A methionine, exposed on a helix among phenylalanines and other nonpolar side chains, marks the binding site on the target, an Hpt domain-containing protein from Arthrobacter agilis. An 88-residue minibinder lays its first two helices across this patch and its charged rim. All structures and outcomes described here come from computation, and none from experiment.

Target sequence: MAAPSGGRREHATPGPLLAPDVLAEMDADFGDPAVVVRFVRDFRSILPSRVERLERRLDDGDPGGAEDAALSLATSSAMVGAVRLERISRSVQHALEEDGLDAARRSLDPLRLCATETLGEMLRLWPDSASS

Starting binder sequence: SELRAFIRFLFRRFARRRARGFSPERALREFRDALFFVMQFFRRNPGEDDDDPDGYFSDRDAVEVFRAYAKEEDLPEDDVEEAIRSLF

Predicted complex (target, then binder):
Amino acid sequence: MAAPSGGRREHATPGPLLAPDVLAEMDADFGDPAVVVRFVRDFRSILPSRVERLERRLDDGDPGGAEDAALSLATSSAMVGAVRLERISRSVQHALEEDGLDAARRSLDPLRLCATETLGEMLRLWPDSASS
Amino acid sequence: SELRAFIRFLFRRFARRRARGFSPERALREFRDALFFVMQFFRRNPGEDDDDPDGYFSDRDAVEVFRAYAKEEDLPEDDVEEAIRSLF
Repeated sequence: MAAPSGGRREHATPGPLLAPDVLAEMDADFGDPAVVVRFVRDFRSILPSRVERLERRLDDGDPGGAEDAALSLATSSAMVGAVRLERISRSVQHALEEDGLDAARRSLDPLRLCATETLGEMLRLWPDSASS
Repeated sequence: SELRAFIRFLFRRFARRRARGFSPERALREFRDALFFVMQFFRRNPGEDDDDPDGYFSDRDAVEVFRAYAKEEDLPEDDVEEAIRSLF
């Protein structure tokens, strides 16, 4: 992270992986926890391909496509309460708008790590039925 | 129904974007993407509530929800119409 120019300085404390109140609000709206489980599973199933799409757009030097991929990551993350991944995804959007592809690429490793940690935490909290 | 509950959830989740510093264009674009995600979720995961005749969240329904969100957030009509033309 670059010193005081934004982005990097806010990385001193990355914040929680998940905000559980987001999914608790969903559960309260539906009154059926199976809906929350299905929504989290759907997010988990598509997240790796969404990250790969962002990576590919950055590798291709396609800032418009990369920004679209980052927006999709940010909005889906917001809906499941994956607040750290949302924050990093929005930093990628900001970097693409202000600083260009190289700045956005510097966020890719932190983003991939965050996605991996988010998948792991979700699997821990909502395990597949064969796991404990 | 699950659809109505998801719409209520989306409105709550994406509330007050203007107050949080989002431009009208950014707020509409993000809500549109979130709504599209929900549409795809229903396509991938048909609900246990299958007595809904079509079990499907149509593009027409999506436009109506999008307009309702824009009204709730008091977003400029020109931005709303542009978003509908370019994103749907």

The first step changes the binder by A5V/R12H/R13K/D33V. In helix 1, Ala5 rests on target Phe30, Arg12 pairs with target Asp29, and Arg13 touches target Val22 and hydrogen-bonds to the backbone of target Ala78. In helix 2, Asp33 lies against target Leu71 and hydrogen-bonds to target Ser72 and Thr75. The set is predicted to be a large loss for binding. Val5 keeps its contact, but His12 has no steady partner, Lys13 only grazes the target, and Val33 cannot form side-chain hydrogen bonds. The lost polar contacts probably contribute, though no single change is isolated.

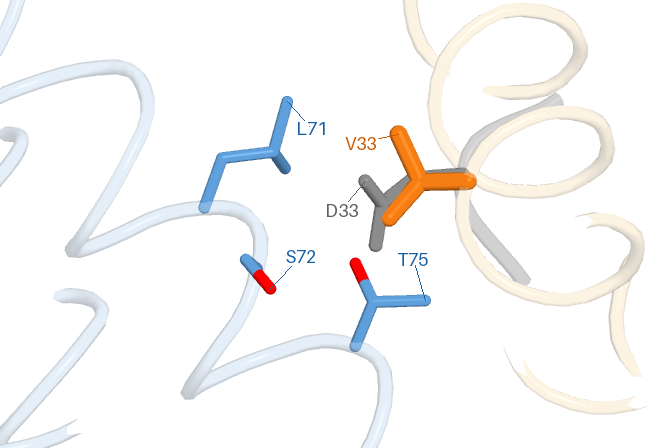
D33V beside target Leu71, Ser72 and Thr75, with the old side chain in gray, the new one in orange and the target residues in blue. The close-ups each come from a single predicted structure, whose polar contacts are dashed; some don't hold up in repeat predictions, and the text doesn't count them.

The second step applies D33N alone, neutralizing the binder aspartate that bonds to target Ser72 and Thr75. Checked in silico, it looks like a major downgrade. Asn33 keeps the bond to Thr75 but loses Ser72, and binder Arg26 parts from target Glu97. In this setting, a carboxylate seems to suit the two hydroxyls better than either an amide or valine.

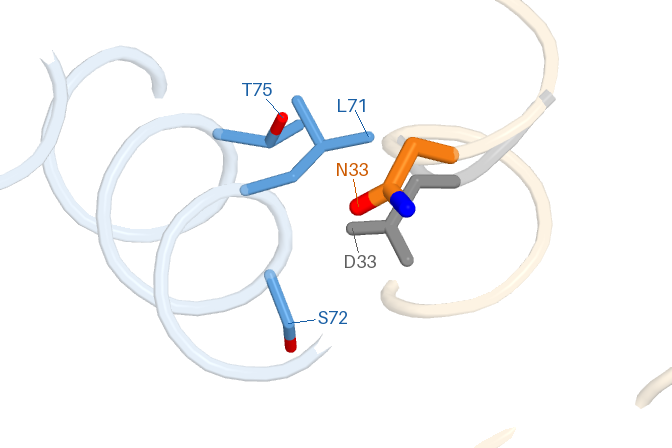
D33N with target Leu71, Ser72 and Thr75.

Next comes A5L/R26K/F41W/E48D. Binder Ala5 touches target Phe30; in helix 2, Arg26 pairs with target Glu97 and Phe41 lies against target Arg38, Phe39 and Asp42; loop residue Glu48 has no steady contact. The combination severely impairs modelled binding. Leu5 stays on Phe30, while Lys26 and Asp48 scarcely reach the target. Trp41 gains a hydrogen bond to Asp42 but leaves Phe39, and binder Asn45 loses its own bond to Asp42. A poorly fitting indole and the missing salt bridge are both plausible causes.

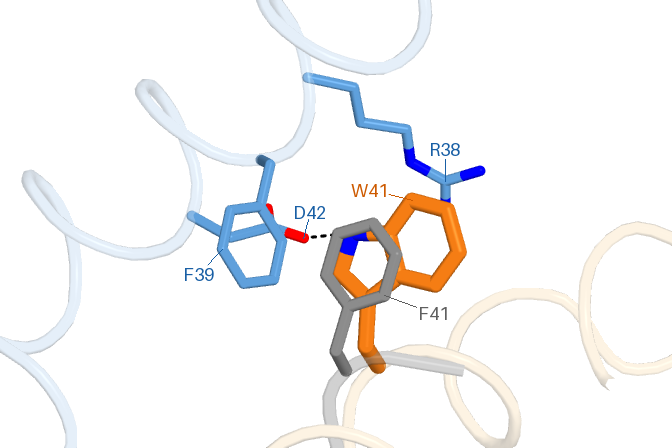
F41W with target Arg38, Phe39 and Asp42.

The fourth step, also made on the starting design, is A5K/R13L/D33N/F37D. Binder Ala5, Arg13 and Asp33 have the contacts already described, and Phe37, in helix 2, sits among target Phe39, Ile46, Ser76 and Met79. With these changes, affinity is expected to increase, and all four carry forward into the best design so far. Asp37 forms a salt bridge with target Arg50 while still touching Met79, and Leu13 also settles on Met79. Lys5 stays on target Phe30, and Asn33 rests on target Leu71 and Thr75. The new charge pair is an attractive explanation, but the credit cannot be divided. Notably, D33N, harmful alone, is accommodated in this company.

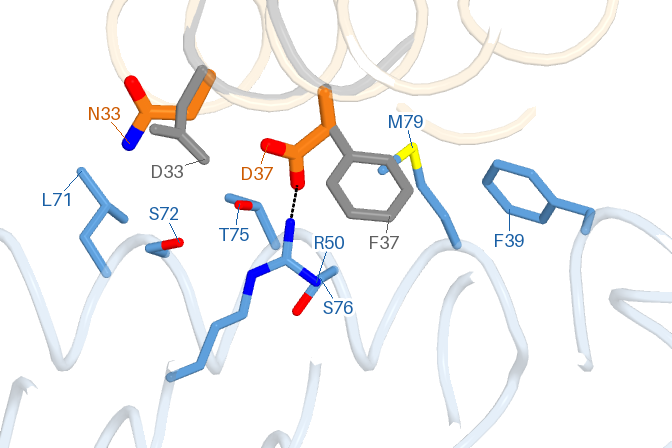
F37D and D33N with target Phe39, Arg50, Leu71, Ser72, Thr75, Ser76 and Met79.

F6N replaces a helix 1 ring that sits among target Met26, Phe30, Val35 and Phe39. It greatly weakens predicted binding. The variant cannot be placed reliably on the target, so its contacts are unknown; a small polar amide presumably fills this hydrophobic pocket poorly.

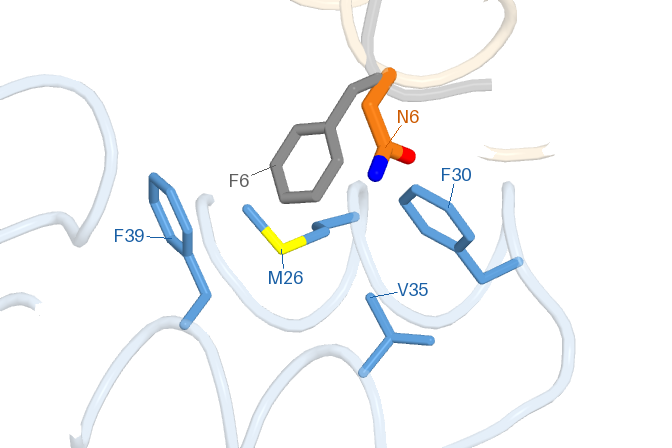
F6N, laid onto the earlier design's pose, with target Met26, Phe30, Val35 and Phe39.

R29A shortens a helix 2 arginine that pairs with target Glu67 and leans on target Leu71. By the prediction, this is essentially a non-event for binding, and it is not kept. Ala29 only brushes Leu71, but binder Arg26 regains its salt bridge to target Glu97, which may compensate.

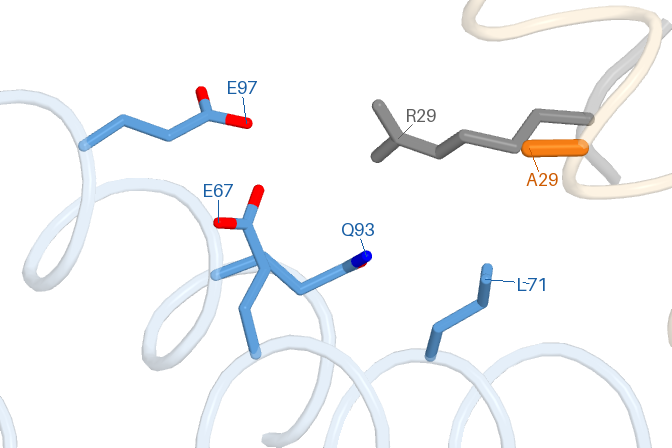
R29A with target Glu67, Leu71, Gln93 and Glu97.

The seventh step is F6S/R8N/L13I/A34T. Binder Phe6 occupies the hydrophobic pocket, Arg8 in helix 1 has no steady partner, and Leu13 and helix 2 residue Ala34 both touch target Met79. In silico, the result looks like a steep downgrade. Ile13 keeps Met79, but Ser6, Asn8 and Thr34 make only glancing contacts, and binder Leu10 comes away from Met79. An emptied pocket would agree with F6N, although the other changes may share the blame.

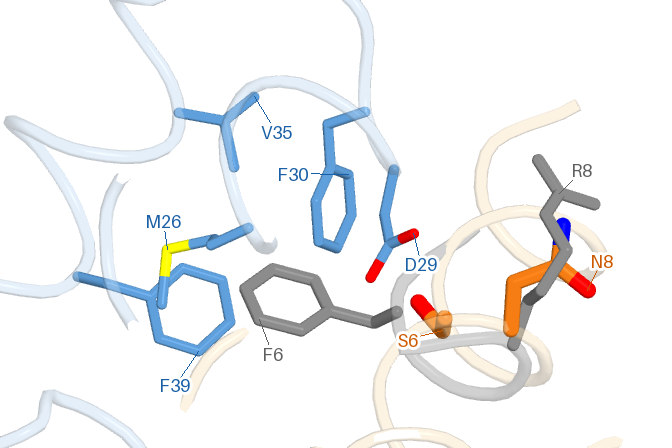
F6S and R8N with target Met26, Asp29, Phe30, Val35 and Phe39.

F6L/R26L/R29H/F41L alters binder Phe6 in its pocket, Arg26 near the like charge of target Arg90, Arg29 at target Glu67 and Leu71, and Phe41 at target Arg38, Phe39 and Asp42. It badly impairs computed binding. No dependable pose emerges. Leucine preserves hydrophobic character, so the size and flatness of the two rings may matter, but four simultaneous changes cannot establish that.

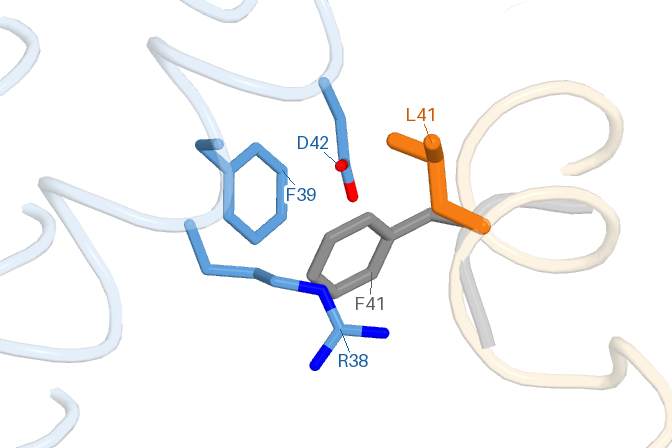
F41L with target Arg38, Phe39 and Asp42.

The ninth step is R8L/R17Y/D37N/R44Y. Binder Arg8 is unengaged, loop residue Arg17 lies near target Arg90, Asp37 pairs with target Arg50, and Arg44 in helix 2 pairs with target Asp42 and touches target Ile46. Affinity is predicted to fall sharply. The model again finds no trustworthy placement, and the removal of two salt bridges at once is a likely reason.

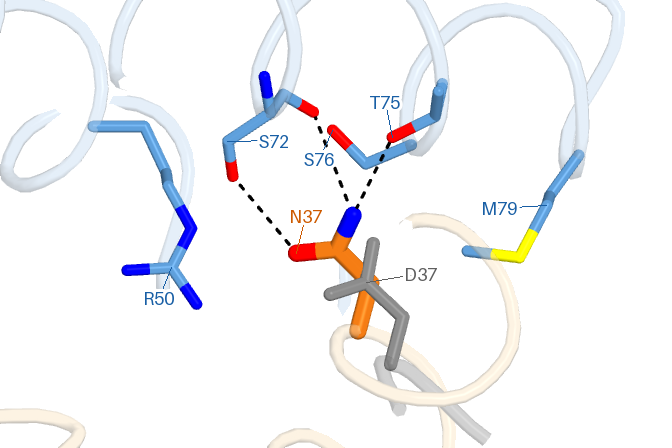
D37N with target Arg50, Ser72, Thr75, Ser76 and Met79.

F6K puts lysine in place of the binder ring that contacts target Met26, Phe30, Val35 and Phe39. It weakens modelled binding drastically and leaves the pose unresolved. Burying a charge here is probably costly, and, like asparagine, lysine lacks the broad nonpolar face of phenylalanine.

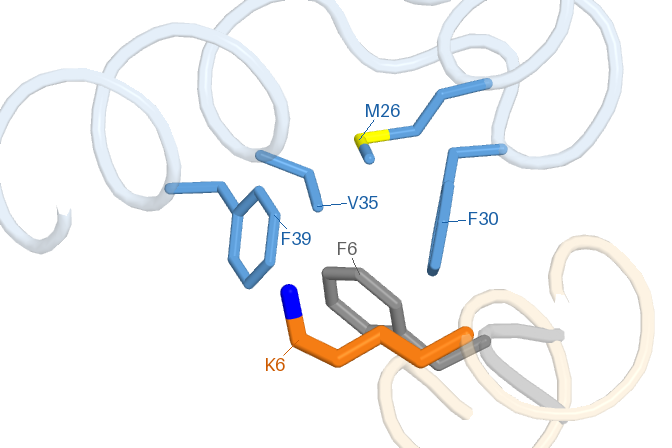
F6K, laid onto the earlier design's pose, with target Met26, Phe30, Val35 and Phe39.

In E30M/E48A/G55V/S86T, only binder Glu30 starts at the interface, touching target Thr75 and pairing with target Arg90 from helix 2. The other positions lie in loops or helix 4. Checked computationally, the set looks like a wash and is not retained. Met30 lies on target Leu71 and Thr75, binder Phe22 reaches Arg90, and the other three new residues make no steady contact. Added packing may offset the lost salt bridge.

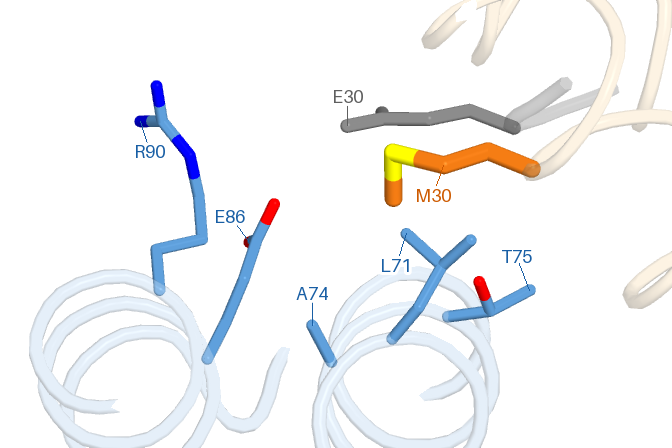
E30M with target Leu71, Ala74, Thr75, Glu86 and Arg90.

R26I replaces the binder arginine that, in the best design so far, sits close to target Arg90. It improves predicted binding and is carried forward. Ile26 only skims target Glu67, Leu71, Gln93 and Glu97, while binder loop residue Phe22 comes to rest on Arg90. Relief of charge repulsion and this neighbouring contact seem likelier causes than packing by the isoleucine itself. Any similar benefit from the earlier R26L could have been masked by its companions.

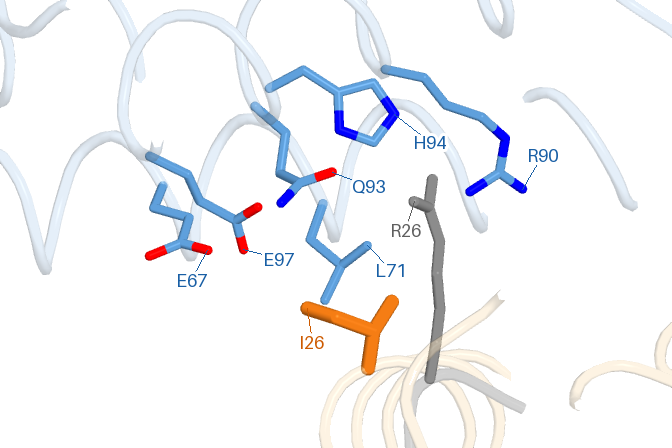
R26I with target Glu67, Leu71, Arg90, Gln93, His94 and Glu97.

E2L changes a glutamate at the start of helix 1 that touches target Phe30 and lies near the like charge of target Asp32. Affinity is expected to decrease. Yet Leu2 contacts target Phe30 and Val35, and new salt bridges appear elsewhere, to target Glu25 and Glu86. The contacts do not explain this result.

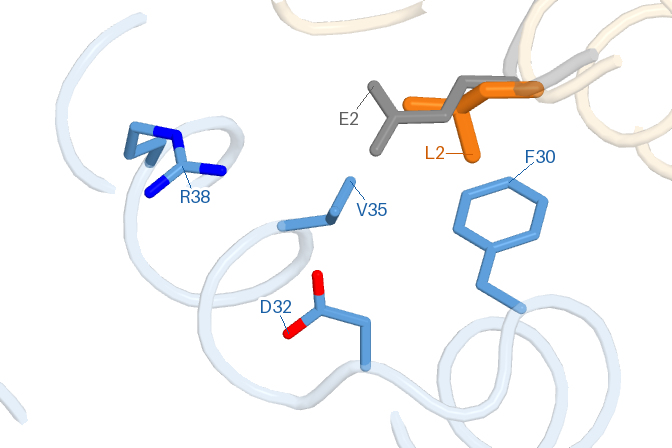
E2L with target Phe30, Asp32, Val35 and Arg38.

The next step is R8Y/N33Q/D37S/R44N. Binder Arg8 has no steady partner, Asn33 rests on target Thr75, and Arg44 pairs with target Asp42. Asp37 now hydrogen-bonds to target Ser76 as well as engaging target Arg50 and Met79. The set greatly weakens computed binding. Tyr8 remains unengaged and Gln33 spreads over target Leu71, Ser72 and Thr75, but Ser37 keeps only Met79, and Asn44 offers Asp42 a neutral hydrogen bond. As in the ninth step, positions 37 and 44 lose their charges together, suggesting that at least one of these salt bridges matters.

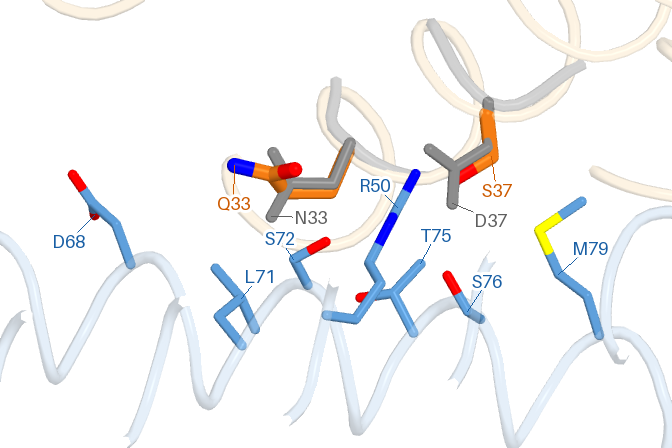
N33Q and D37S with target Arg50, Asp68, Leu71, Ser72, Thr75, Ser76 and Met79.

R17W exchanges the binder loop arginine near target Arg90 for tryptophan. The prediction is a large loss for binding. Trp17 lands on target Ala78, while Phe14 in binder helix 1 loses target Thr75 and Met79. The bulky indole may disturb this central packing, outweighing any relief of repulsion.

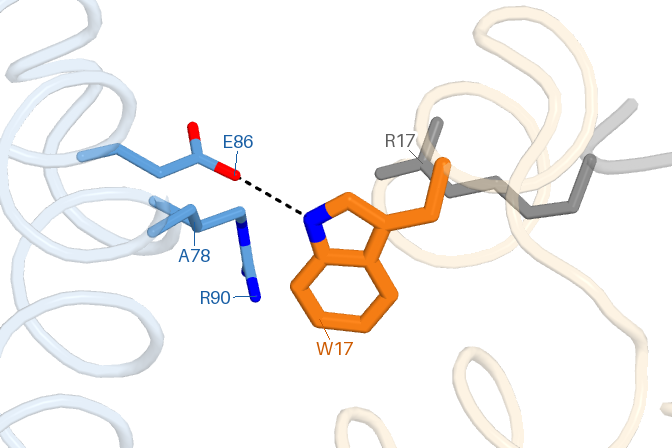
R17W, with the old binder laid onto the new pose, beside target Ala78, Glu86 and Arg90.

A34H enlarges the helix 2 alanine that touches target Met79. In silico, it looks like a severe downgrade. His34 contacts target Thr75 and Met79 and hydrogen-bonds to the Thr75 backbone, but binder Phe14 loses both residues and binder Asp37 loses Met79. There is probably too little room here for a ring.

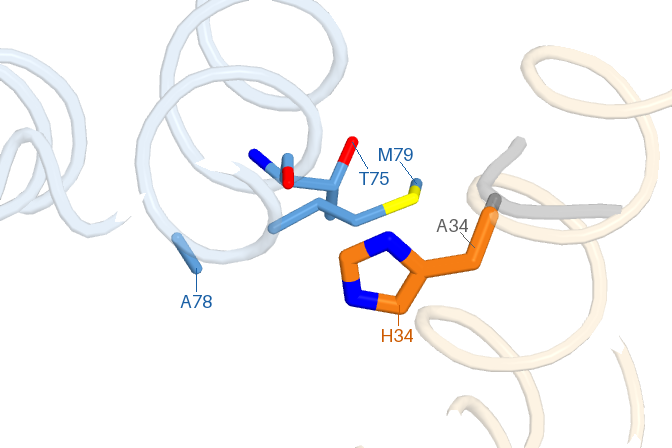
A34H with target Thr75, Ala78 and Met79.

The best design overall comes from the twelfth step. It carries A5K/R13L/R26I/D33N/F37D and is predicted to bind better than the starting design.

Final binder sequence: SELRKFIRFLFRLFARRRARGFSPEIALREFRNALFDVMQFFRRNPGEDDDDPDGYFSDRDAVEVFRAYAKEEDLPEDDVEEAIRSLF

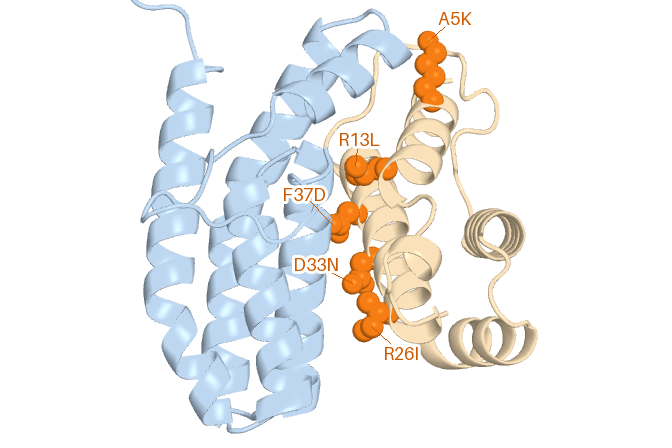
The whole final complex, with the target in pale blue, the binder in pale orange and the side chains that differ from the start as orange spheres.

Against this target, the predictions favor a closely fitted hydrophobic centre bordered by complementary charges. Binder Phe6 fills the pocket formed by target Met26, Phe30 and Phe39, with binder Phe9 and Phe41 covering adjacent surface. Target Met79 is surrounded by the binder's nonpolar Leu10, Leu13 and Phe14 and its small Ala34. The favored design also presents an acid at position 37 to target Arg50 and a base at position 44 to target Asp42, although neither was tested alone, and has uncharged isoleucine at position 26. Binder positions 29 and 30 appear more forgiving. The predictions disfavor polar or charged residues at position 6, bulky rings at positions 17 and 34, and variants that neutralize both 37 and 44. They also caution against assuming that an added contact or a removed like charge will help, especially when the packing around target Met79 is disturbed.